# Mutating a minibinder against a Chloroflexota HEPN domain-containing protein

The target was a HEPN domain-containing protein from Chloroflexota.

Target sequence: MSRFIPAAERIRRAHKLILKARDLPVPAEFGKYNLTYIAEVKDLLQQARDLVKFIPYTPTATDEMKAEVKQIFEDADLANQELLH

Starting minibinder: SINKADIKRVIKHYLKTGNEKVVRSAIEVYKEIAREEGESPEIFSLLDKADKYIKARDVDKLRELLNEIS

The two are predicted to dock like this:
């Protein structure tokens, strides 16, 4: 059984994780300062970054892949700012 | 804005659950918000102490810190 996840699939999954963080309901108690909410947002965004962080350094990385990874990091940073600040 | 009650809640959550990952993530975000809002050095000092004592698993210092914040 293959344990390899292709770069394109890692990128797709990273985008889905960022969307999942944005779709998390803001809790009624304490809102965005709720400890569990903060932890889950940070965790989902970090999982997204971790999925793609090594792609630009692989021998097969194209300029297009590098740009997609840069976009994912920018999207994760924006989500962090908009959801938690 | 981040206030002393938020910091107390973080410390109490750690003392109750022992969940270092959750509370340290929250402290990181609280520092980011406090920095963005220009909060006083006292708020940063309390957050830094809480993070330090949680990292060291120093329950006695955390309880002392809770009492000082009151």
């Amino acid at each position: 059984m293959s344990r390899f996840i292709p770069a394109a699939e890692r990128i797709r999954r990273a985008h889905k994780l960022i969307l999942k963080a944005r779709d998390l309901p803001v809790p009624a108690e304490f809102g965005k300062y709720n400890l569990t909410y903060i932890a889950e947002v940070k965790d989902l965004l970090q999982q997204a970054r971790d999925l793609v962080k090594f792609i630009p350094y692989t021998p097969t990385a194209t300029d297009e892949m590098k740009a997609e990874v840069k976009q994912i990091f920018e999207d994760a940073d924006l989500a962090n700012q908009e959801l938690l600040h | 804005s981040i206030n002393k009650a938020d910091i107390k809640r973080v410390i109490k959550h750690y003392l109750k659950t022992g969940n270092e990952k959750v509370v340290r993530s929250a402290i990181e975000v609280y520092k980011e918000i406090a920095r963005e809002e220009g909060e006083s050095p006292e708020i940063f000092s309390l957050l830094d102490k809480a993070d330090k004592y949680i990292k060291a698993r120093d329950v006695d210092k955390l309880r002392e810190l809770l009492n000082e914040i009151s």

All structures and binding effects described here are computed estimates, and none has been tested by experiment.

Step 1. Val22Trp/Tyr30Leu/Glu32Tyr/Ile33Ser, all in the binder's second helix, gave a large predicted loss against the starting design. Val22 had rested on target Leu35 and Ala39, Tyr30 on target Tyr33 and Ile38, and Ile33 on target Tyr33 and His85, while Glu32 had formed a salt bridge with target Lys42. The variant could not be placed reliably, so its contacts were unknown, and no single mutation could be blamed.

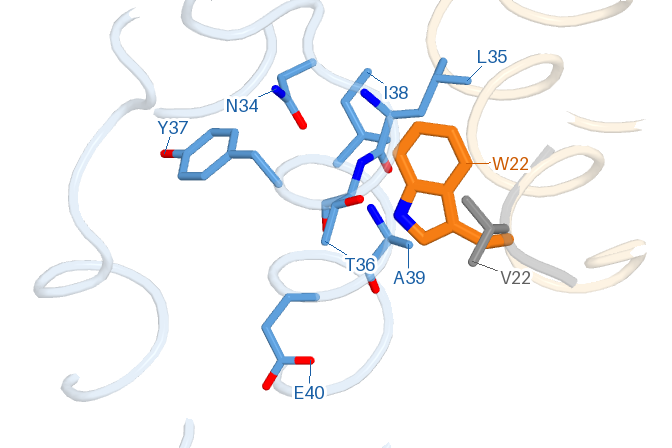
Val22Trp overlaid on the earlier pose near target Leu35 and Ala39, with the old side chain gray, the new one orange and target residues blue. Each close-up shows one of several predicted models, with close polar atoms joined by dashes; some don't hold up in repeat predictions, and the text doesn't count them.

Step 2. Arg9Lys, in the first helix, made a much poorer predicted binder. Arg9 had packed against target Phe30, and with lysine no dependable pose emerged. Both side chains are positive, so charge alone was apparently insufficient. Arginine's flat guanidinium group may suit an aromatic neighbor better than lysine's small amino group does.

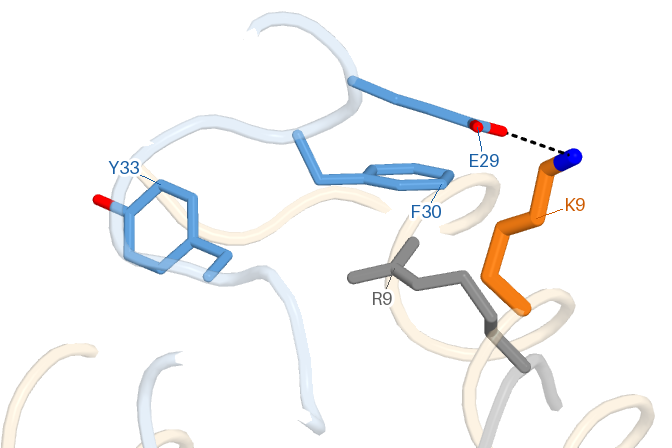
Arg9Lys beside target Glu29, Phe30 and Tyr33.

Step 3. Tyr30Phe brought a large predicted gain and became the working design. Removing the hydroxyl cost a hydrogen bond to the backbone of target Tyr33, but the ring now lay against target Leu35 as well as Ile38. Binder Arg9 picked up a hydrogen bond to that backbone and binder Glu32 gained one to target Asn80, while binder Ala26 eased away from Leu35. A wholly nonpolar ring probably fitted this hydrophobic patch better, a reminder that a hydrogen bond is not always worth keeping.

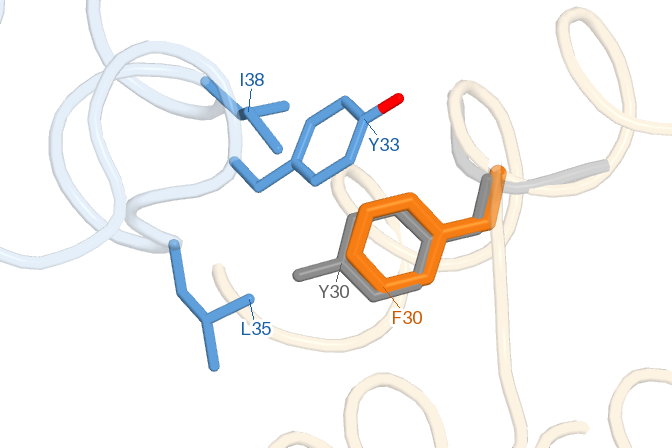
Tyr30Phe among target Tyr33, Leu35 and Ile38.

Step 4. With Glu32Ala came a large predicted loss. The glutamate had paired with target Lys42, hydrogen-bonded to target Asn80 and His85, and packed against that histidine. Alanine's methyl group can supply none of those polar interactions, which plausibly explains why the model found no convincing complex.

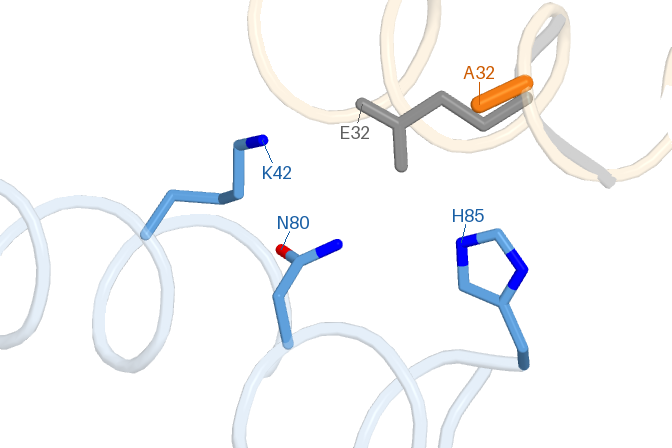
Glu32Ala overlaid on the earlier pose, with target Lys42, Asn80 and His85.

Step 5. Val29Ser yielded a far poorer predicted binder than the working design. Val29, on the second helix, had nestled among target Ile38, Lys42 and Leu84, and the serine variant had no trustworthy pose. With the surrounding binder residues as they stood, a smaller, polar side chain may have left too little packing there.

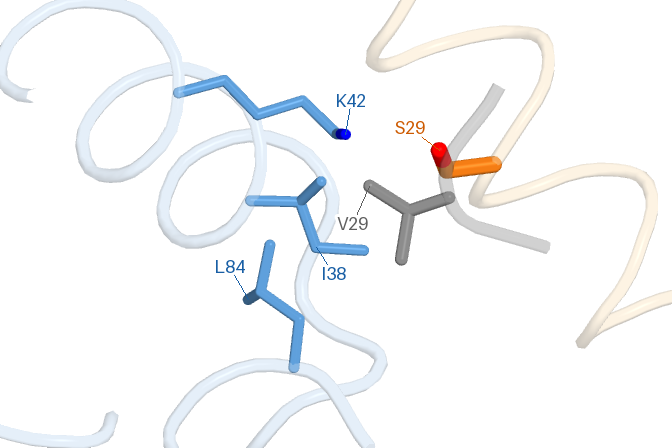
Val29Ser facing target Ile38, Lys42 and Leu84.

Step 6. Arg9Val/Val22Gln/Phe30Asn/Glu32Thr produced a large predicted loss and no reliable placement. Binder Val22 and Phe30, both in contact with target Leu35, had become polar. The long side chains reaching target Phe30 and Lys42, from binder positions 9 and 32, had been shortened and stripped of charge. Any of these changes could have contributed.

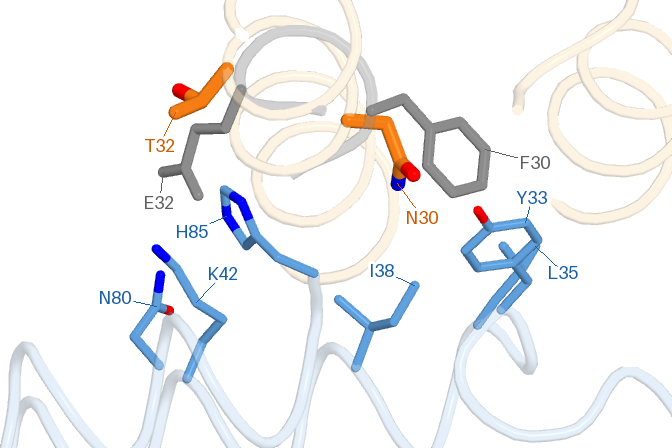
Phe30Asn/Glu32Thr overlaid on the earlier pose, near target Leu35, Ile38, Lys42 and His85.

Step 7. Ile33Lys was a poorer predicted binder. Isoleucine had packed against target Tyr33 and His85. Lysine still lay on Tyr33 and added a hydrogen bond to it, but gave up His85 and brought its positive charge close to target Lys32. Repulsion and lost packing probably outweighed the new bond.

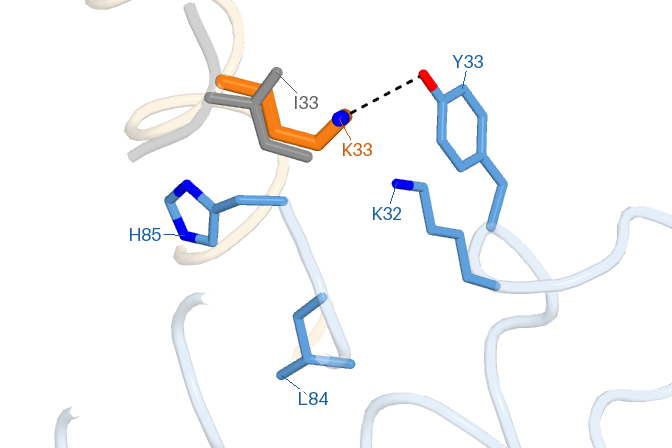
Ile33Lys with target Lys32, Tyr33, Leu84 and His85.

Step 8. For Ser1Ile/Glu28Asp/Glu32Gln/Ile33Phe, the predicted loss was large, and the binding mode was uncertain. Ser1, at the binder's N terminus, had only grazed target Tyr33, but both glutamates had formed salt bridges with target Lys42. Shortening one and neutralizing the other may have undone that pairing, and phenylalanine may have crowded the space between target Tyr33 and His85.

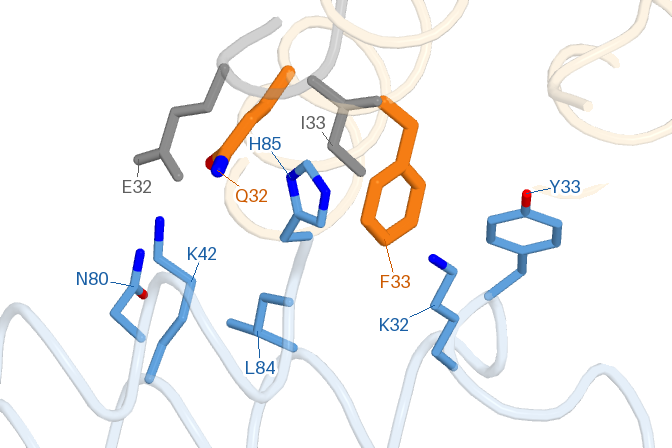
Ile33Phe/Glu32Gln beside target Tyr33, Lys42, Asn80 and His85.

Step 9. Ser1Leu/Ser25Pro/Ala26Glu/Ile33Lys resulted in a much poorer predicted binder that could not be positioned with confidence. It included the lysine already unfavorable in step 7. Proline, replacing a serine that touched target Ala39, could have distorted the second helix, and glutamate put a charge where Ala26 had skimmed the nonpolar target residues Leu35 and Ile38.

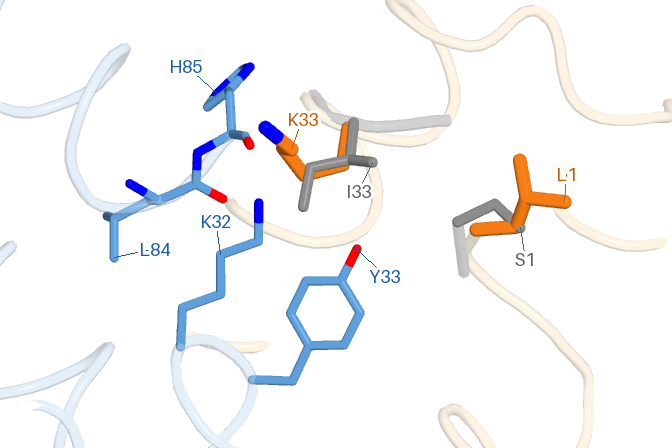
Ile33Lys/Ser1Leu overlaid on the earlier pose, with target Lys32, Tyr33 and His85.

Step 10. Arg9Met/Ala26Gly/Glu28Asp/Lys31Arg led to a predicted loss. Met9 packed against target Phe30 and Leu35 but lacked arginine's hydrogen bond to the Tyr33 backbone, and the shorter Asp28 no longer bridged to target Lys42. Position 26 stayed marginal, and position 31 still made no consistent contact. Elsewhere, binder Asp6 settled on target Tyr33, but binder Phe30 left target Leu35 and Ile38, and binder Lys21 lost its salt bridge to target Asp43. The damage thus seemed to extend beyond the mutated positions.

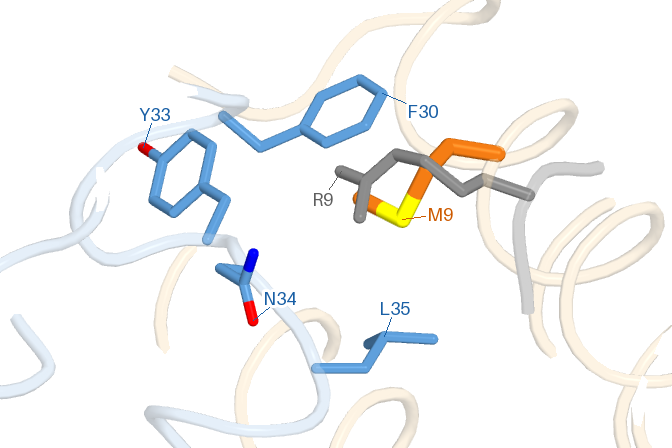
Arg9Met near target Phe30, Tyr33 and Leu35.

Step 11. Asp6His/Ser25Ala/Ala26Gly/Val29Ser gave a predicted gain and was carried forward as the working design. His6, on the first helix, packed against target Tyr33, which aspartate had hardly reached. Ala25 kept the contact with target Ala39, and Gly26 remained peripheral. Ser29 held on to target Ile38 but not Lys42 or Leu84. Binder Glu28 added packing against Lys42, while binder Arg9 lost its backbone hydrogen bond. Val29Ser alone had been a large predicted loss, so its effect evidently depended on the accompanying mutations. The added ring and helix-favoring alanine may have helped, but neither was tried separately.

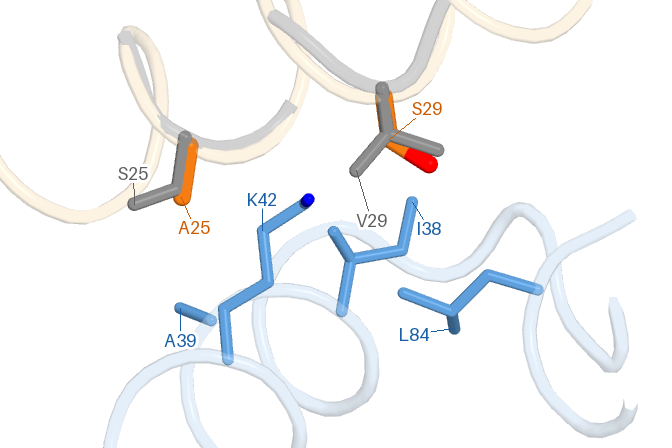
Val29Ser/Ser25Ala opposite target Ile38, Ala39, Lys42 and Leu84.

Step 12. Ile2Thr/Arg9Lys/Val23Ile/Glu28Ile was a far poorer predicted binder than the new working design, with no credible pose. It repeated the lysine of step 2, made the N-terminal residue resting on target Tyr33 more polar, and removed an acid paired with target Lys42. Val23 had only brushed target Leu35. The individual effects could not be separated.

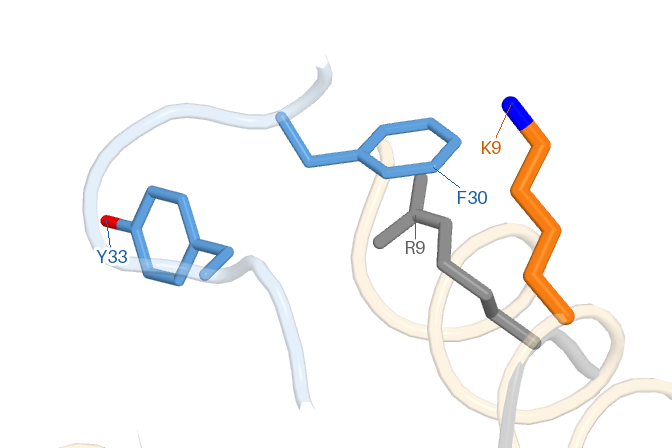
Arg9Lys overlaid on the earlier pose beside target Phe30 and Tyr33.

Step 13. A large predicted loss followed Val22Phe/Phe30Met/Glu32Lys/Ile33Val, and the complex could not be modeled reliably. Reversing the charge at binder position 32 would be expected to repel target Lys42. The variant also added bulk opposite target Leu35 and Ala39, trimmed the side chain against target His85, and removed the ring that now spanned target Tyr33, Leu35 and Ile38.

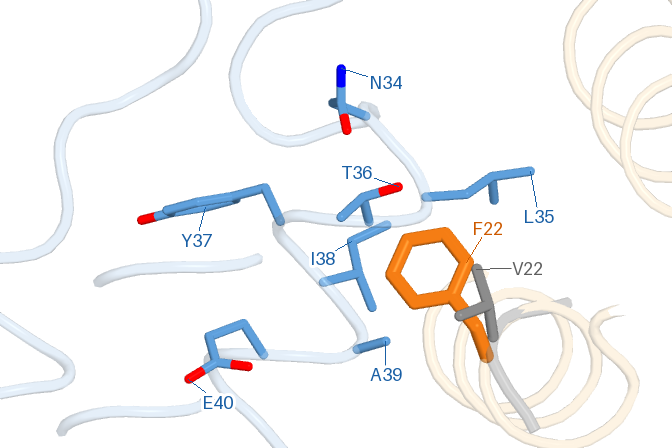
Val22Phe overlaid on the earlier pose, near target Leu35, Thr36 and Ala39.

Step 14. Val10Ala/Ala25Tyr/Phe30His/Glu32Thr made a much poorer predicted binder whose placement was unresolved. Alanine offered less surface than Val10 had presented to target Leu35, and tyrosine may have been too large opposite target Ala39. Histidine brought polarity to the hydrophobic patch, and threonine lacked glutamate's reach and charge. Each was a possible cause.

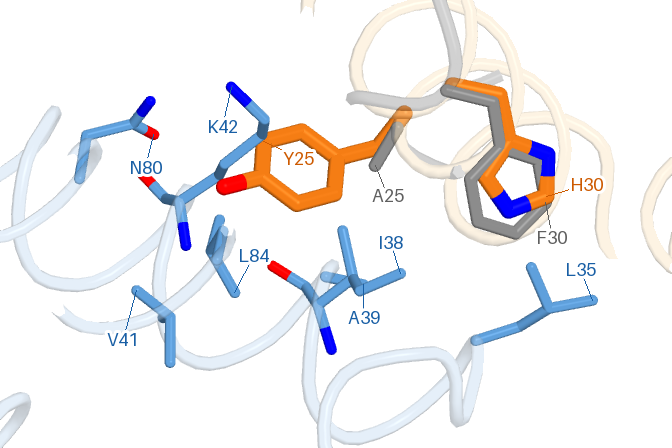
Phe30His/Ala25Tyr overlaid on the earlier pose, with target Leu35, Ile38 and Ala39.

Step 15. Glu32Ser registered a predicted loss. Serine preserved the hydrogen bond to target His85, but the links to target Lys42 and Asn80 disappeared, as did binder Glu28's packing on Lys42. The surviving bond may explain why the drop was milder than with alanine in step 4, although the two were made in different working designs.

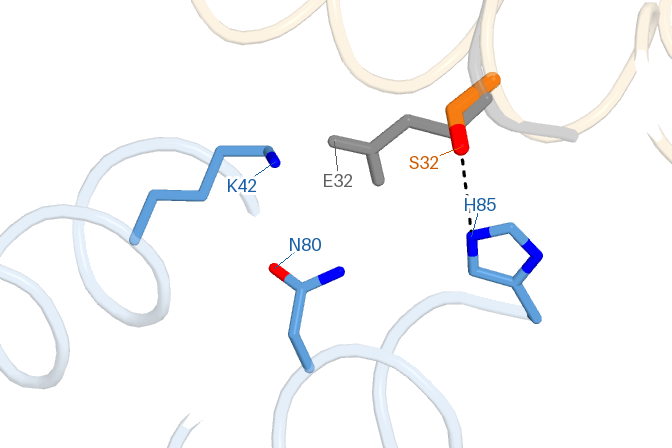
Glu32Ser with target Lys42, Asn80 and His85.

Step 16. Val10Phe/His13Phe/Val22Leu/Glu32His came out as a large predicted loss, without a dependable pose. Binder Val10, His13 and Val22 had all packed around target Leu35, and enlarging them together may have overfilled that space. The loss of Glu32, costly by itself in steps 4 and 15, was an equally reasonable explanation.

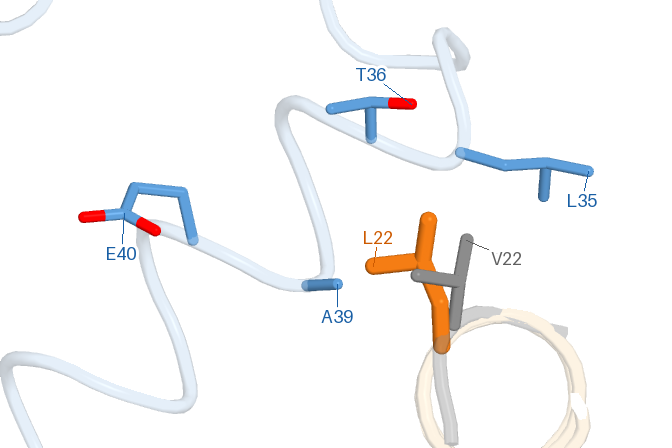
Val22Leu overlaid on the earlier pose beside target Leu35, Thr36 and Ala39.

Step 17. Val23Leu, in the second helix, was a much poorer predicted binder. Both valine and leucine made only glancing contact with target Leu35, so the contacts did not explain the result. Leucine might have disturbed the binder's own packing, but that is conjecture.

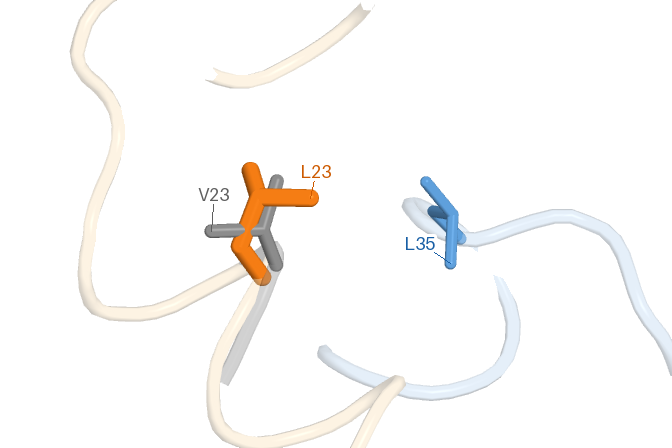
Val23Leu next to target Leu35.

Step 18. Ser1Thr/His6Leu/Glu28Asp/Phe30Glu caused a large predicted loss and left the pose undetermined. Besides altering the marginal first residue, it removed the histidine ring from target Tyr33 and shortened an acid paired with target Lys42. Replacing binder Phe30 with a carboxylate was probably also costly, since target Leu35 and Ile38 offer a charge no partner.

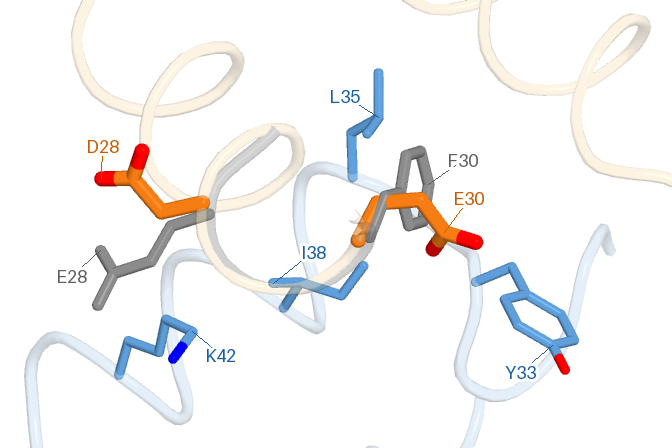
Phe30Glu/Glu28Asp overlaid on the earlier pose, with target Tyr33, Leu35, Ile38 and Lys42.

The best design overall came from step 11. It carried Asp6His/Ser25Ala/Ala26Gly/Val29Ser/Tyr30Phe and was a far better predicted binder than the start, with a confidently modeled interface.

Final sequence: SINKAHIKRVIKHYLKTGNEKVVRAGIESFKEIAREEGESPEIFSLLDKADKYIKARDVDKLRELLNEIS

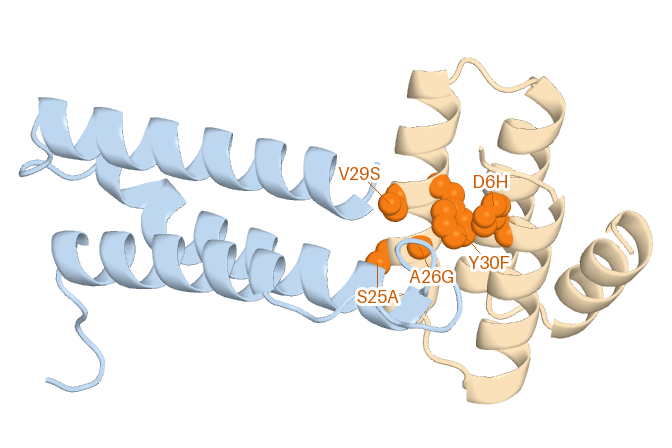
The whole final complex, with the target pale blue, the binder pale orange and side chains that differ from the start as orange spheres.

The predictions favored close packing around target Tyr33, Leu35 and Ile38, with phenylalanine rather than tyrosine at binder position 30. Binder Ile2, His6 and Ile33 covered Tyr33, while binder Val10, His13 and Val22 surrounded Leu35. Position 33 did better with a hydrophobic side chain than with lysine, and position 9, against target Phe30, preferred arginine to lysine. Small side chains at binder positions 22 and 25 faced target Ala39, though larger ones were tried only in combinations.

The polar part of the site favored long acidic side chains. Binder Glu32, joining target Lys42, Asn80 and His85, had the firmest support. Binder Glu28 also paired with Lys42, but was never mutated alone. Binder Lys21 paired with target Asp43 and binder Glu36 bonded to target Gln81 and His85, although neither binder position was varied.

The predictions argued against shortening or neutralizing Glu32, placing positive charge near target Lys32, and putting leucine at binder position 23. They also suggested, less directly, keeping polar side chains out of binder position 30. Serine at binder position 29 was favored only together with the changes at positions 6, 25 and 26, so those mutations are best treated as a set.